Designing a minibinder against the KEOPS complex Pcc1-like subunit

The target is the KEOPS complex Pcc1-like subunit.

Target sequence: MSEQPETVTFEIDGDDDHDQDTLTVPARLVDAVAEEGQTAPEVVGDVAMLSLANRVHHIVHHHDGDDADLAAVEETTMELFEERFGVSFAEATGHSH

Starting binder sequence: PSKREIENIILKEYYEKMLKEKREEYKSLLSDEALDEVERKMKVVYEVLKADTTFSLEAKFEILDLLYQLLAVRQVGRKKKEEEKEANN

The predicted pose of the binder on its target:
């Protein structure tokens, strides 16, 4: 018999005809990093935004050449990051270059 | 020693190394008090991951790194907001 930690579940709805998903996360992890009054979807959203910004920064940093579409994606990602966290990605993570 | 015991030893070593490295990385941006707060919360994260049997060891490393970043980003944002309030006087 395995011990199962307490979990919290929520749904993610996609735009238009995109399918929806359900996401279950360990409640103690959410509680450990949640700010006062922050809900589980908000915590997961913070993690997702941070993970995407990390990934986009890595892709752009290792890309050679002109790519206007990639530059636009990076700009949008970092604007959304700053909107969510109140600080720029470079300033907050030590990736200032 | 069991596979689980070996993995938990490796997890502990990774966690302790990560805390030292991250503290050095952020000490120019955050006060010792803010970093102590981050580490206090990270201890809970670590204990949850230590008890977990569903994540791979590599996933646990990634969770530790990402959640530390999350907590640190929030602390940097709080500091910046406080500095902006003071500068407006």
């Amino acid at each position: 018999m395995s011990e199962q930690p307490e979990t919290v579940t929520f749904e993610i709805d996609g735009d238009d005809d995109h399918d929806q998903d359900t996401l279950t996360v360990p409640a103690r992890l959410v509680d450990a990093v949640a700010e006062e009054g922050q809900t589980a979807p908000e915590v997961v959203g913070d993690v997702a935004m941070l993970s995407l910004a990390n990934r986009v920064h890595h892709i752009v940093h290792h890309h050679d050449g002109d790519d206007a579409d990639l530059a636009a994606v990076e700009e949008t990602t970092m604007e959304l990051f700053e909107e969510r966290f109140g600080v720029s990605f470079a300033e907050a993570t030590g990736h200032s270059h | 020693p069991s596979k689980r015991e070996i993995e938990n030893i490796i997890l502990k070593e990774y966690y302790e190394k990560m805390l030292k490295e991250k503290r050095e990385e952020y000490k120019s941006l955050l006060s010792d008090e803010a970093l102590d707060e981050v580490e206090r919360k990270m201890k809970v994260v670590y204990e949850v991951l230590k008890a977990d049997t569903t994540f791979s060891l590599e996933a646990k490393f990634e969770i530790l790194d990402l959640l530390y970043q999350l907590l640190a980003v929030r602390q940097v944002g709080r500091k910046k907001k406080e500095e902006e309030k003071e500068a407006n006087n």

Every structure and binding outcome here is a prediction, and none has been measured.

Trial 1 makes the mutation p.Tyr26Phe in the binder's first helix, and computed binding stays about the same. Tyr26 hydrogen-bonds to the backbone of target Ala92, whereas phenylalanine, which lacks the hydroxyl, only grazes that residue. The bond seems to contribute little, and the starting design remains the current lead.

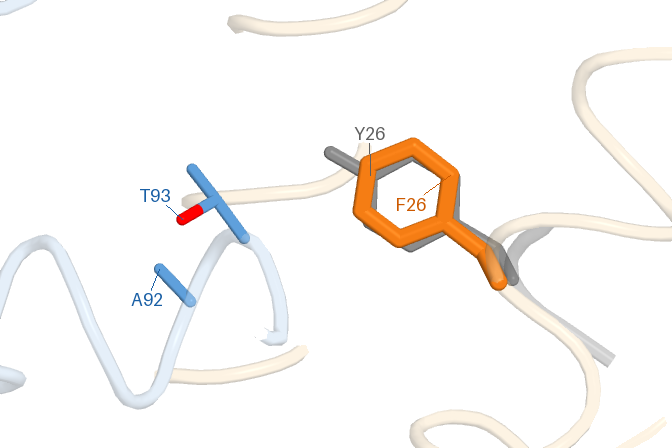
The binder's p.Tyr26Phe mutation beside target Ala92 and Thr93, with the old side chain in gray, the new one in orange and target residues in blue. Dashes in these pictures mark polar contacts in a single prediction; some don't hold up in repeat predictions, and the text doesn't count them.

In trial 2, p.Arg78Phe in the third helix is predicted to be harmless but no help. Arg78 makes only glancing contact with target Glu35, and phenylalanine finds no lasting partner. Binder Arg74 gains a salt bridge to that glutamate, with no net benefit, and the mutation is not kept.

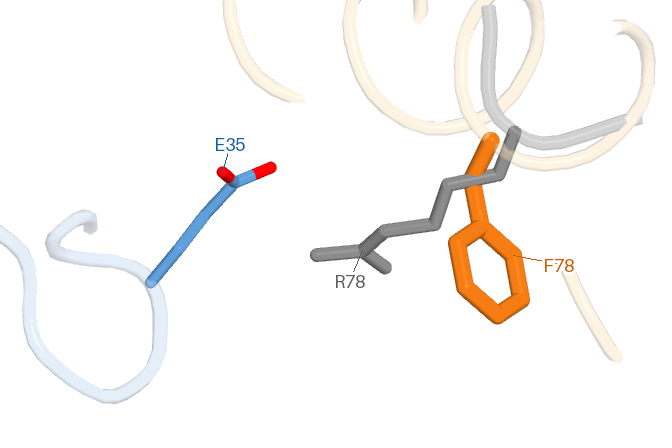
The binder's p.Arg78Phe mutation with target Glu35.

Trial 3, p.Val45Phe/p.Gln69Asp, underperforms in silico by a wide margin and is dropped. In the second helix, Val45 rests against target Leu29, while the larger phenylalanine lies against target Ala32 and Val33. Binder Leu70 and Leu71 lose their packing on that valine, although binder Arg74 gains some. In the third helix, Gln69 packs against target Leu50 and hydrogen-bonds to target Asn54, but the shorter aspartate hardly reaches either. Crowding by the ring, the lost glutamine contacts or both could be responsible.

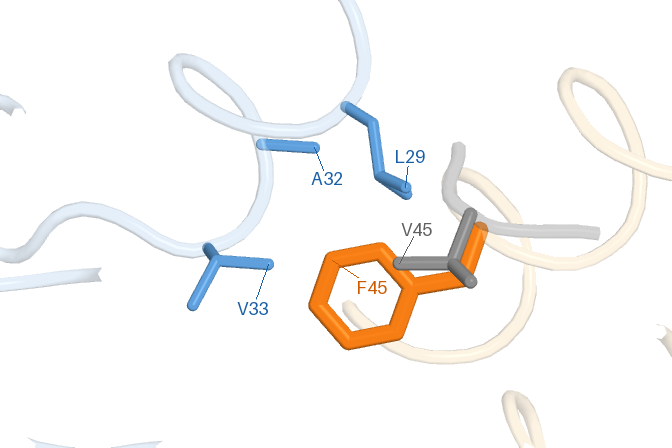
The binder's p.Val45Phe mutation with target Leu29, Ala32 and Val33.

Trial 4 tries p.Glu25Leu in the first helix, with essentially no change in predicted binding. Both side chains merely brush target Thr93, so the added hydrophobic surface probably has little to bury itself against. The current lead stands.

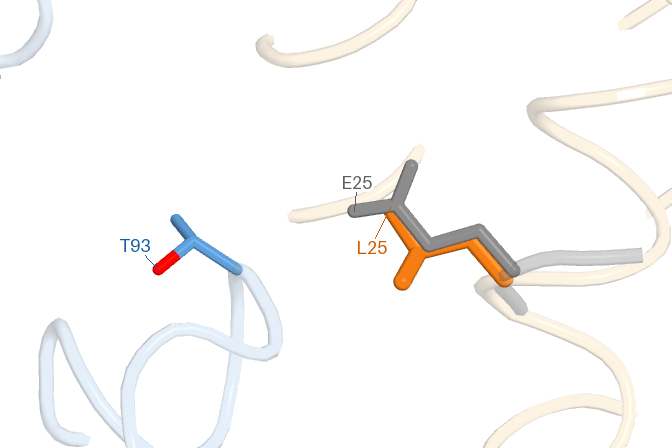
The binder's p.Glu25Leu mutation with target Thr93.

With p.Val48Met in trial 5, computed binding goes down. Either residue at this second-helix position packs against target Arg28 and Leu29, but with methionine present, binder Leu70 loses its packing on target Val33. The longer side chain may disturb the fit nearby, and valine stays.

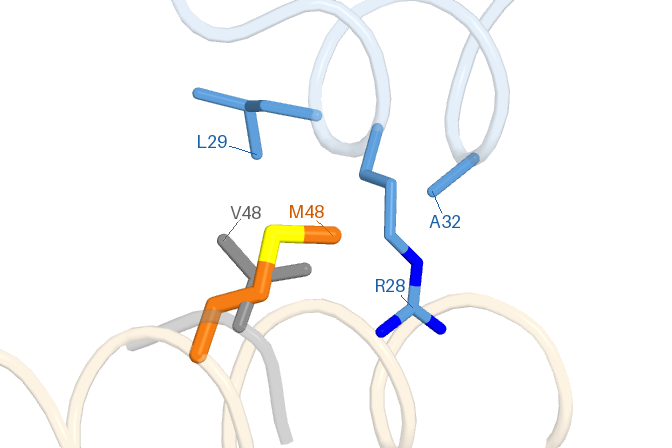
The binder's p.Val48Met mutation with target Arg28, Leu29 and Ala32.

Trial 6, p.Gln69Val/p.Arg78Leu, is computed to be unfavorable and is set aside. Val69 still meets target Leu50 but cannot hydrogen-bond to target Asn54, and Leu78 has no stable contact. Elsewhere, binder Phe55 settles against target Pro26 and binder Arg74 pairs with target Glu35. Since replacing Arg78 was harmless in trial 2, the lost hydrogen bond is the likelier cause, though it is not tested alone.

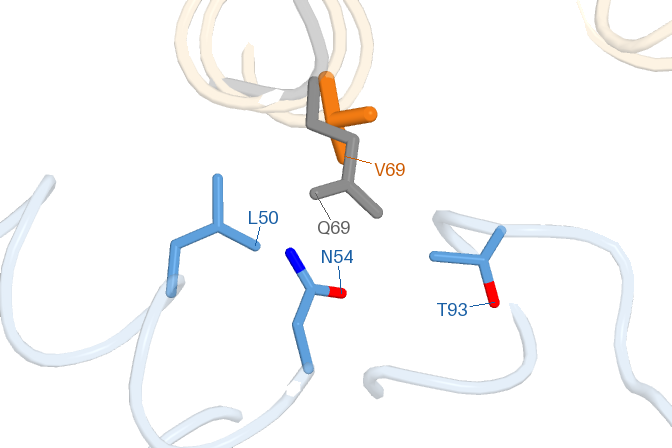
The binder's p.Gln69Val mutation with target Leu50, Asn54 and Thr93.

Trial 7 introduces p.Tyr26Arg/p.Leu66Met and performs on a par with the current lead in silico. Arg26 gives up the hydrogen bond to the backbone of target Ala92 and makes no lasting contact. In the third helix, Leu66 lies against target Val47, Leu50 and Ser51, and methionine keeps all but Val47. These losses appear tolerable, but neither mutation is carried forward.

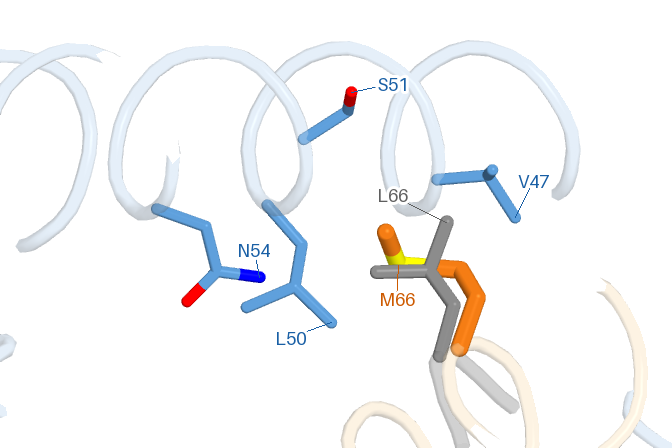
The binder's p.Leu66Met mutation with target Val47, Leu50, Ser51 and Asn54.

For p.Leu49Glu/p.Lys80Ala in trial 8, predicted binding is weaker, so the pair is discarded. Second-helix position 49 only skims target Leu29 as either residue. Lys80, in the third helix, packs against target Val87 and forms a salt bridge with target Glu91, and alanine does neither. That loss is a plausible cause, though a new charge near a hydrophobic target residue could also contribute.

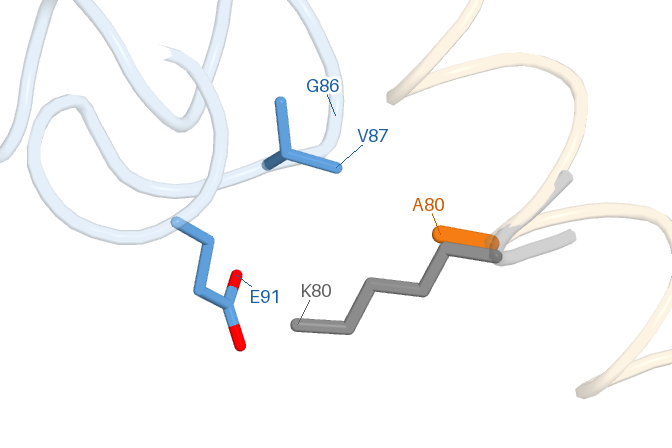
The binder's p.Lys80Ala mutation with target Gly86, Val87 and Glu91.

Trial 9, p.Val73Phe in the third helix, is predicted to be harmful. Val73 nestles against target Phe81, Phe85 and Ala92. Phenylalanine reaches further, adding target Leu50, Phe89 and Thr93 but losing Phe85. Touching more of the target need not mean fitting it better, and this site seems to suit the compact valine, which is retained.

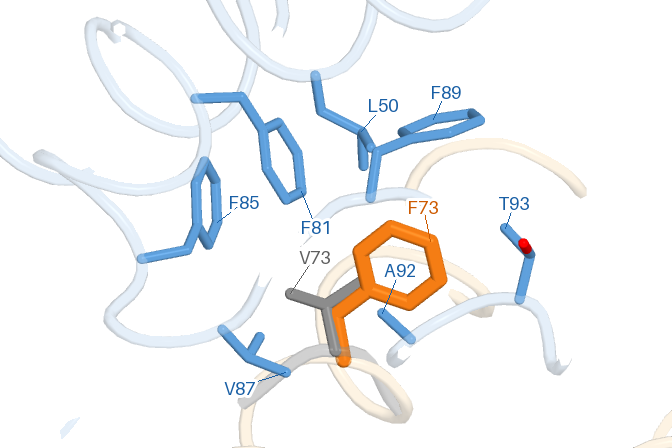
The binder's p.Val73Phe mutation with target Leu50, Phe81, Phe85, Val87, Phe89, Ala92 and Thr93.

In trial 10, p.Phe55Tyr/p.Gly77Arg outperforms the current lead in silico. Phe55, in a binder loop, has no consistent partner, whereas tyrosine packs against target Pro26. In the third helix, Gly77 scarcely meets target Phe85 and Val87, while arginine is long enough to lie against Val87. Binder Arg74 also gains a salt bridge to target Glu35. The added packing and charge pairing may each help, but the credit cannot be divided between the mutations. Both are carried forward in the new current lead.

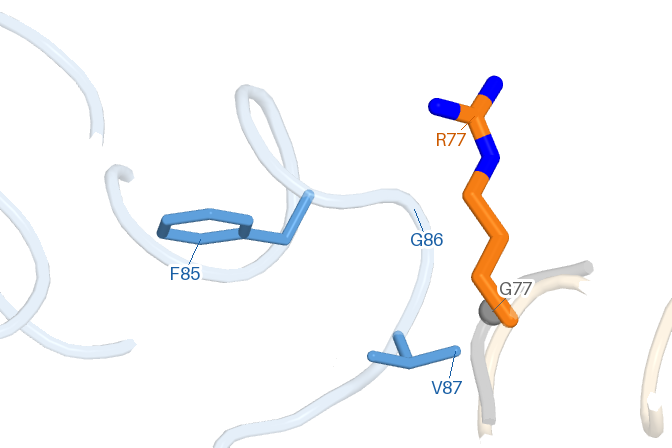
The binder's p.Gly77Arg mutation with target Phe85, Gly86 and Val87.

Trial 11 adds p.Leu49Tyr/p.Leu66Met, and computed binding goes down sharply. Tyr49 packs against target Leu29, which leucine only skimmed, but binder Val48 loses its hold on that residue and binder Leu70 comes away from target Val33. Met66 again lacks the contact with target Val47. Methionine was tolerated in trial 7, so crowding by tyrosine is the stronger suspect, although the backgrounds differ. Neither mutation is kept.

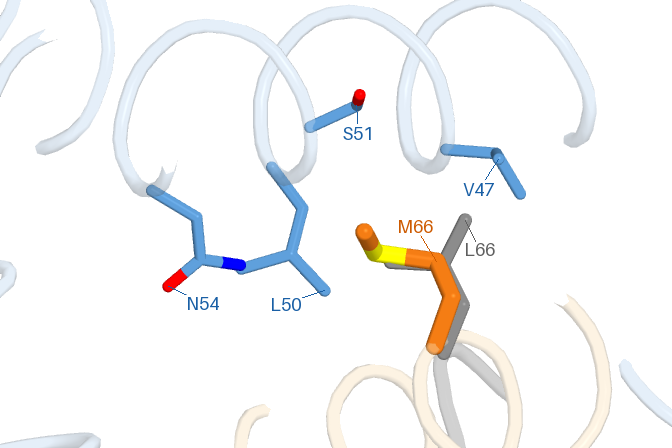
The binder's p.Leu66Met mutation beside target Val47, Leu50, Ser51 and Asn54.

Trial 12 makes p.Ile63Val in the third helix, which is computed to be unfavorable. Ile63 lightly touches target Leu29, and the shorter valine has no steady contact, while binder Leu70 gains packing on target Leu50. These small shifts do not explain the result. Isoleucine stays.

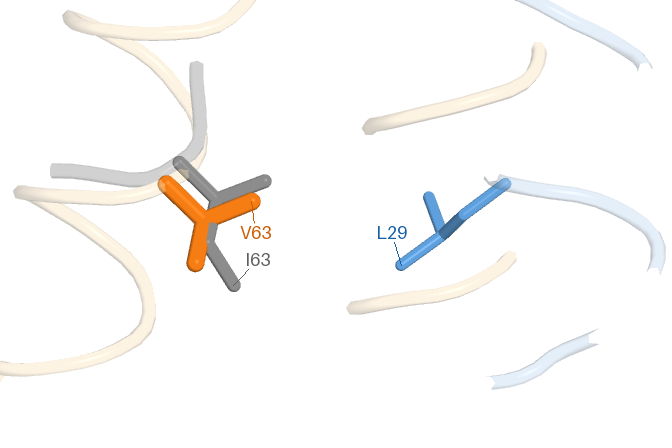
The binder's p.Ile63Val mutation with target Leu29.

In trial 13, p.Val48Ile leaves predicted binding about level. Isoleucine keeps the contacts with target Arg28 and Leu29, and binder Lys80 picks up packing on target Val87. Set beside the methionine result, this suggests that position 48 prefers a side chain that branches close to the backbone. The current lead keeps its valine.

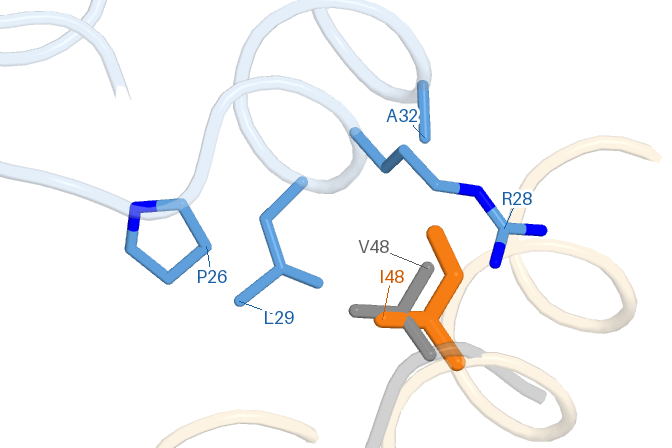
The binder's p.Val48Ile mutation with target Pro26, Arg28, Leu29 and Ala32.

Trial 14, p.Tyr55Phe/p.Arg74Leu, underperforms in silico and is dropped. Position 55 packs against target Pro26 with either ring. Arg74, in the third helix, forms salt bridges with target Glu35 and Asp46 and hydrogen-bonds to target Gln38 and the backbone of target Val33. Leucine rests against target Glu35 and Phe85 but makes none of those polar interactions, and binder Arg77 slips off target Val87. Losing the polar network probably matters most, though the mutations are not separated.

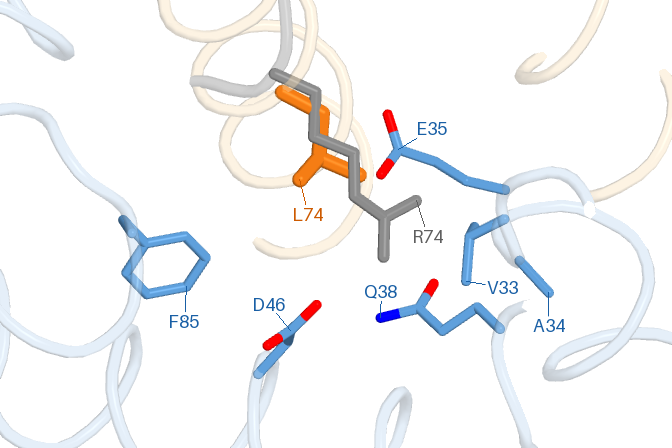
The binder's p.Arg74Leu mutation with target Val33, Ala34, Glu35, Gln38, Asp46 and Phe85.

Trial 15 tries p.Arg77Lys/p.Arg78Lys, which is predicted to be harmless, with no gain. Lys77 lies against target Val87 as arginine does. Arg78 forms a salt bridge with target Glu35 in the current lead and Lys78 does not, so that pairing looks dispensable. The arginines remain.

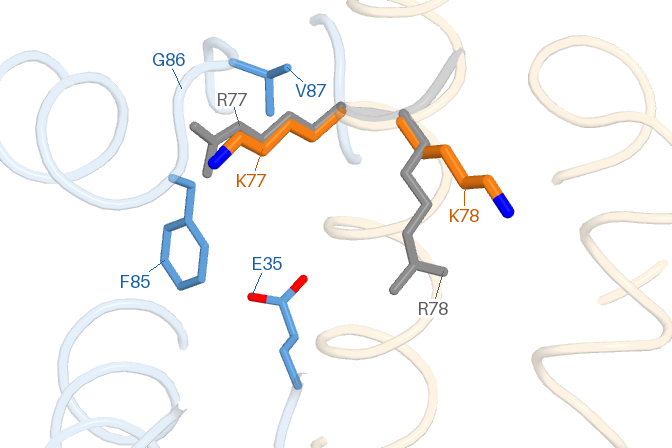
The binder's p.Arg77Lys/p.Arg78Lys mutations with target Glu35, Phe85, Gly86 and Val87.

With p.Arg74Tyr in trial 16, computed binding goes up. Tyrosine gives up arginine's salt bridges and its bond to the backbone of target Val33, but it hydrogen-bonds to target Gln38 and Asp46 while packing against target Glu35, Asp46 and Phe85. Binder Leu70 gains packing on target Leu50. Binder Lys80 bonds to the backbone of target Gly86 and packs against target Val87, which binder Arg77 releases. Position 74 apparently needs no positive charge, and tyrosine may succeed by combining a broad ring for packing with the hydrogen bonding that leucine lacks. The mutation is kept.

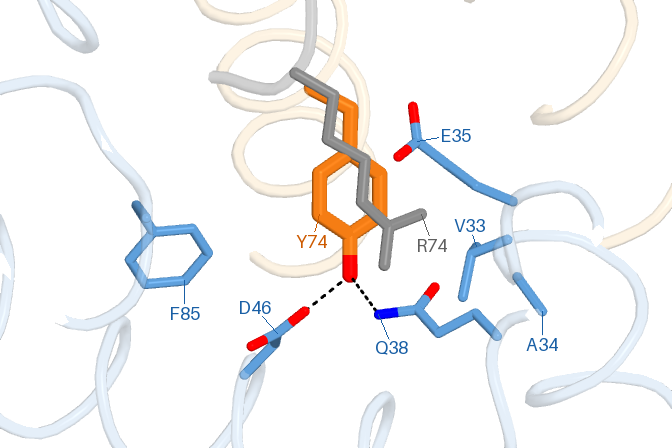
The binder's p.Arg74Tyr mutation with target Val33, Ala34, Glu35, Gln38, Asp46 and Phe85.

The best design overall carries p.Phe55Tyr/p.Arg74Tyr/p.Gly77Arg. Its predicted binding is far stronger than that of the starting design, and its interface is modelled with confidence.

Final binder sequence: PSKREIENIILKEYYEKMLKEKREEYKSLLSDEALDEVERKMKVVYEVLKADTTYSLEAKFEILDLLYQLLAVYQVRRKKKEEEKEANN

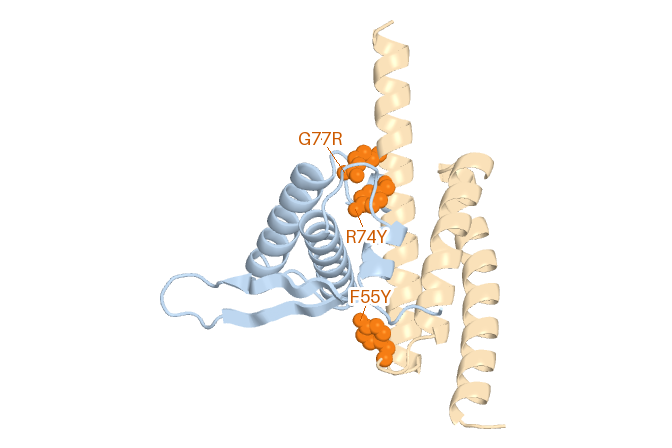
The whole final complex, with the target in pale blue, the binder in pale orange and the side chains that differ from the start as orange spheres.

Against this target, the predictions favor a closely fitted hydrophobic face, carried mainly by the binder's third helix. Binder Leu66, Leu67, Leu70, Leu71, Val73 and Val76 cover a surface that includes target Val33, Leu50, Phe81, Phe85 and Ala92. From the second helix, binder Val44, Val45 and Val48 meet target Arg28, Leu29 and Ala32. Compact, branched side chains fare best among those tried at binder position 48 (valine or isoleucine) and position 73 (valine).

Around that face, the predictions favor side chains that both pack and make polar contacts. The clearest case is binder Tyr74, reaching target Gln38 and Asp46. Paired mutations also support keeping binder Gln69 for target Asn54 and binder Lys80 for target Glu91, and combining tyrosine at binder position 55 with arginine or lysine at 77. Binder positions 25, 26 and 78 appear forgiving.

The changes to avoid in the binder, by these predictions, are methionine at 48, phenylalanine at 73 and shortening Ile63 to valine. Large rings at 45 or 49 and leucine at 74 also look risky, though each is tested only alongside another mutation.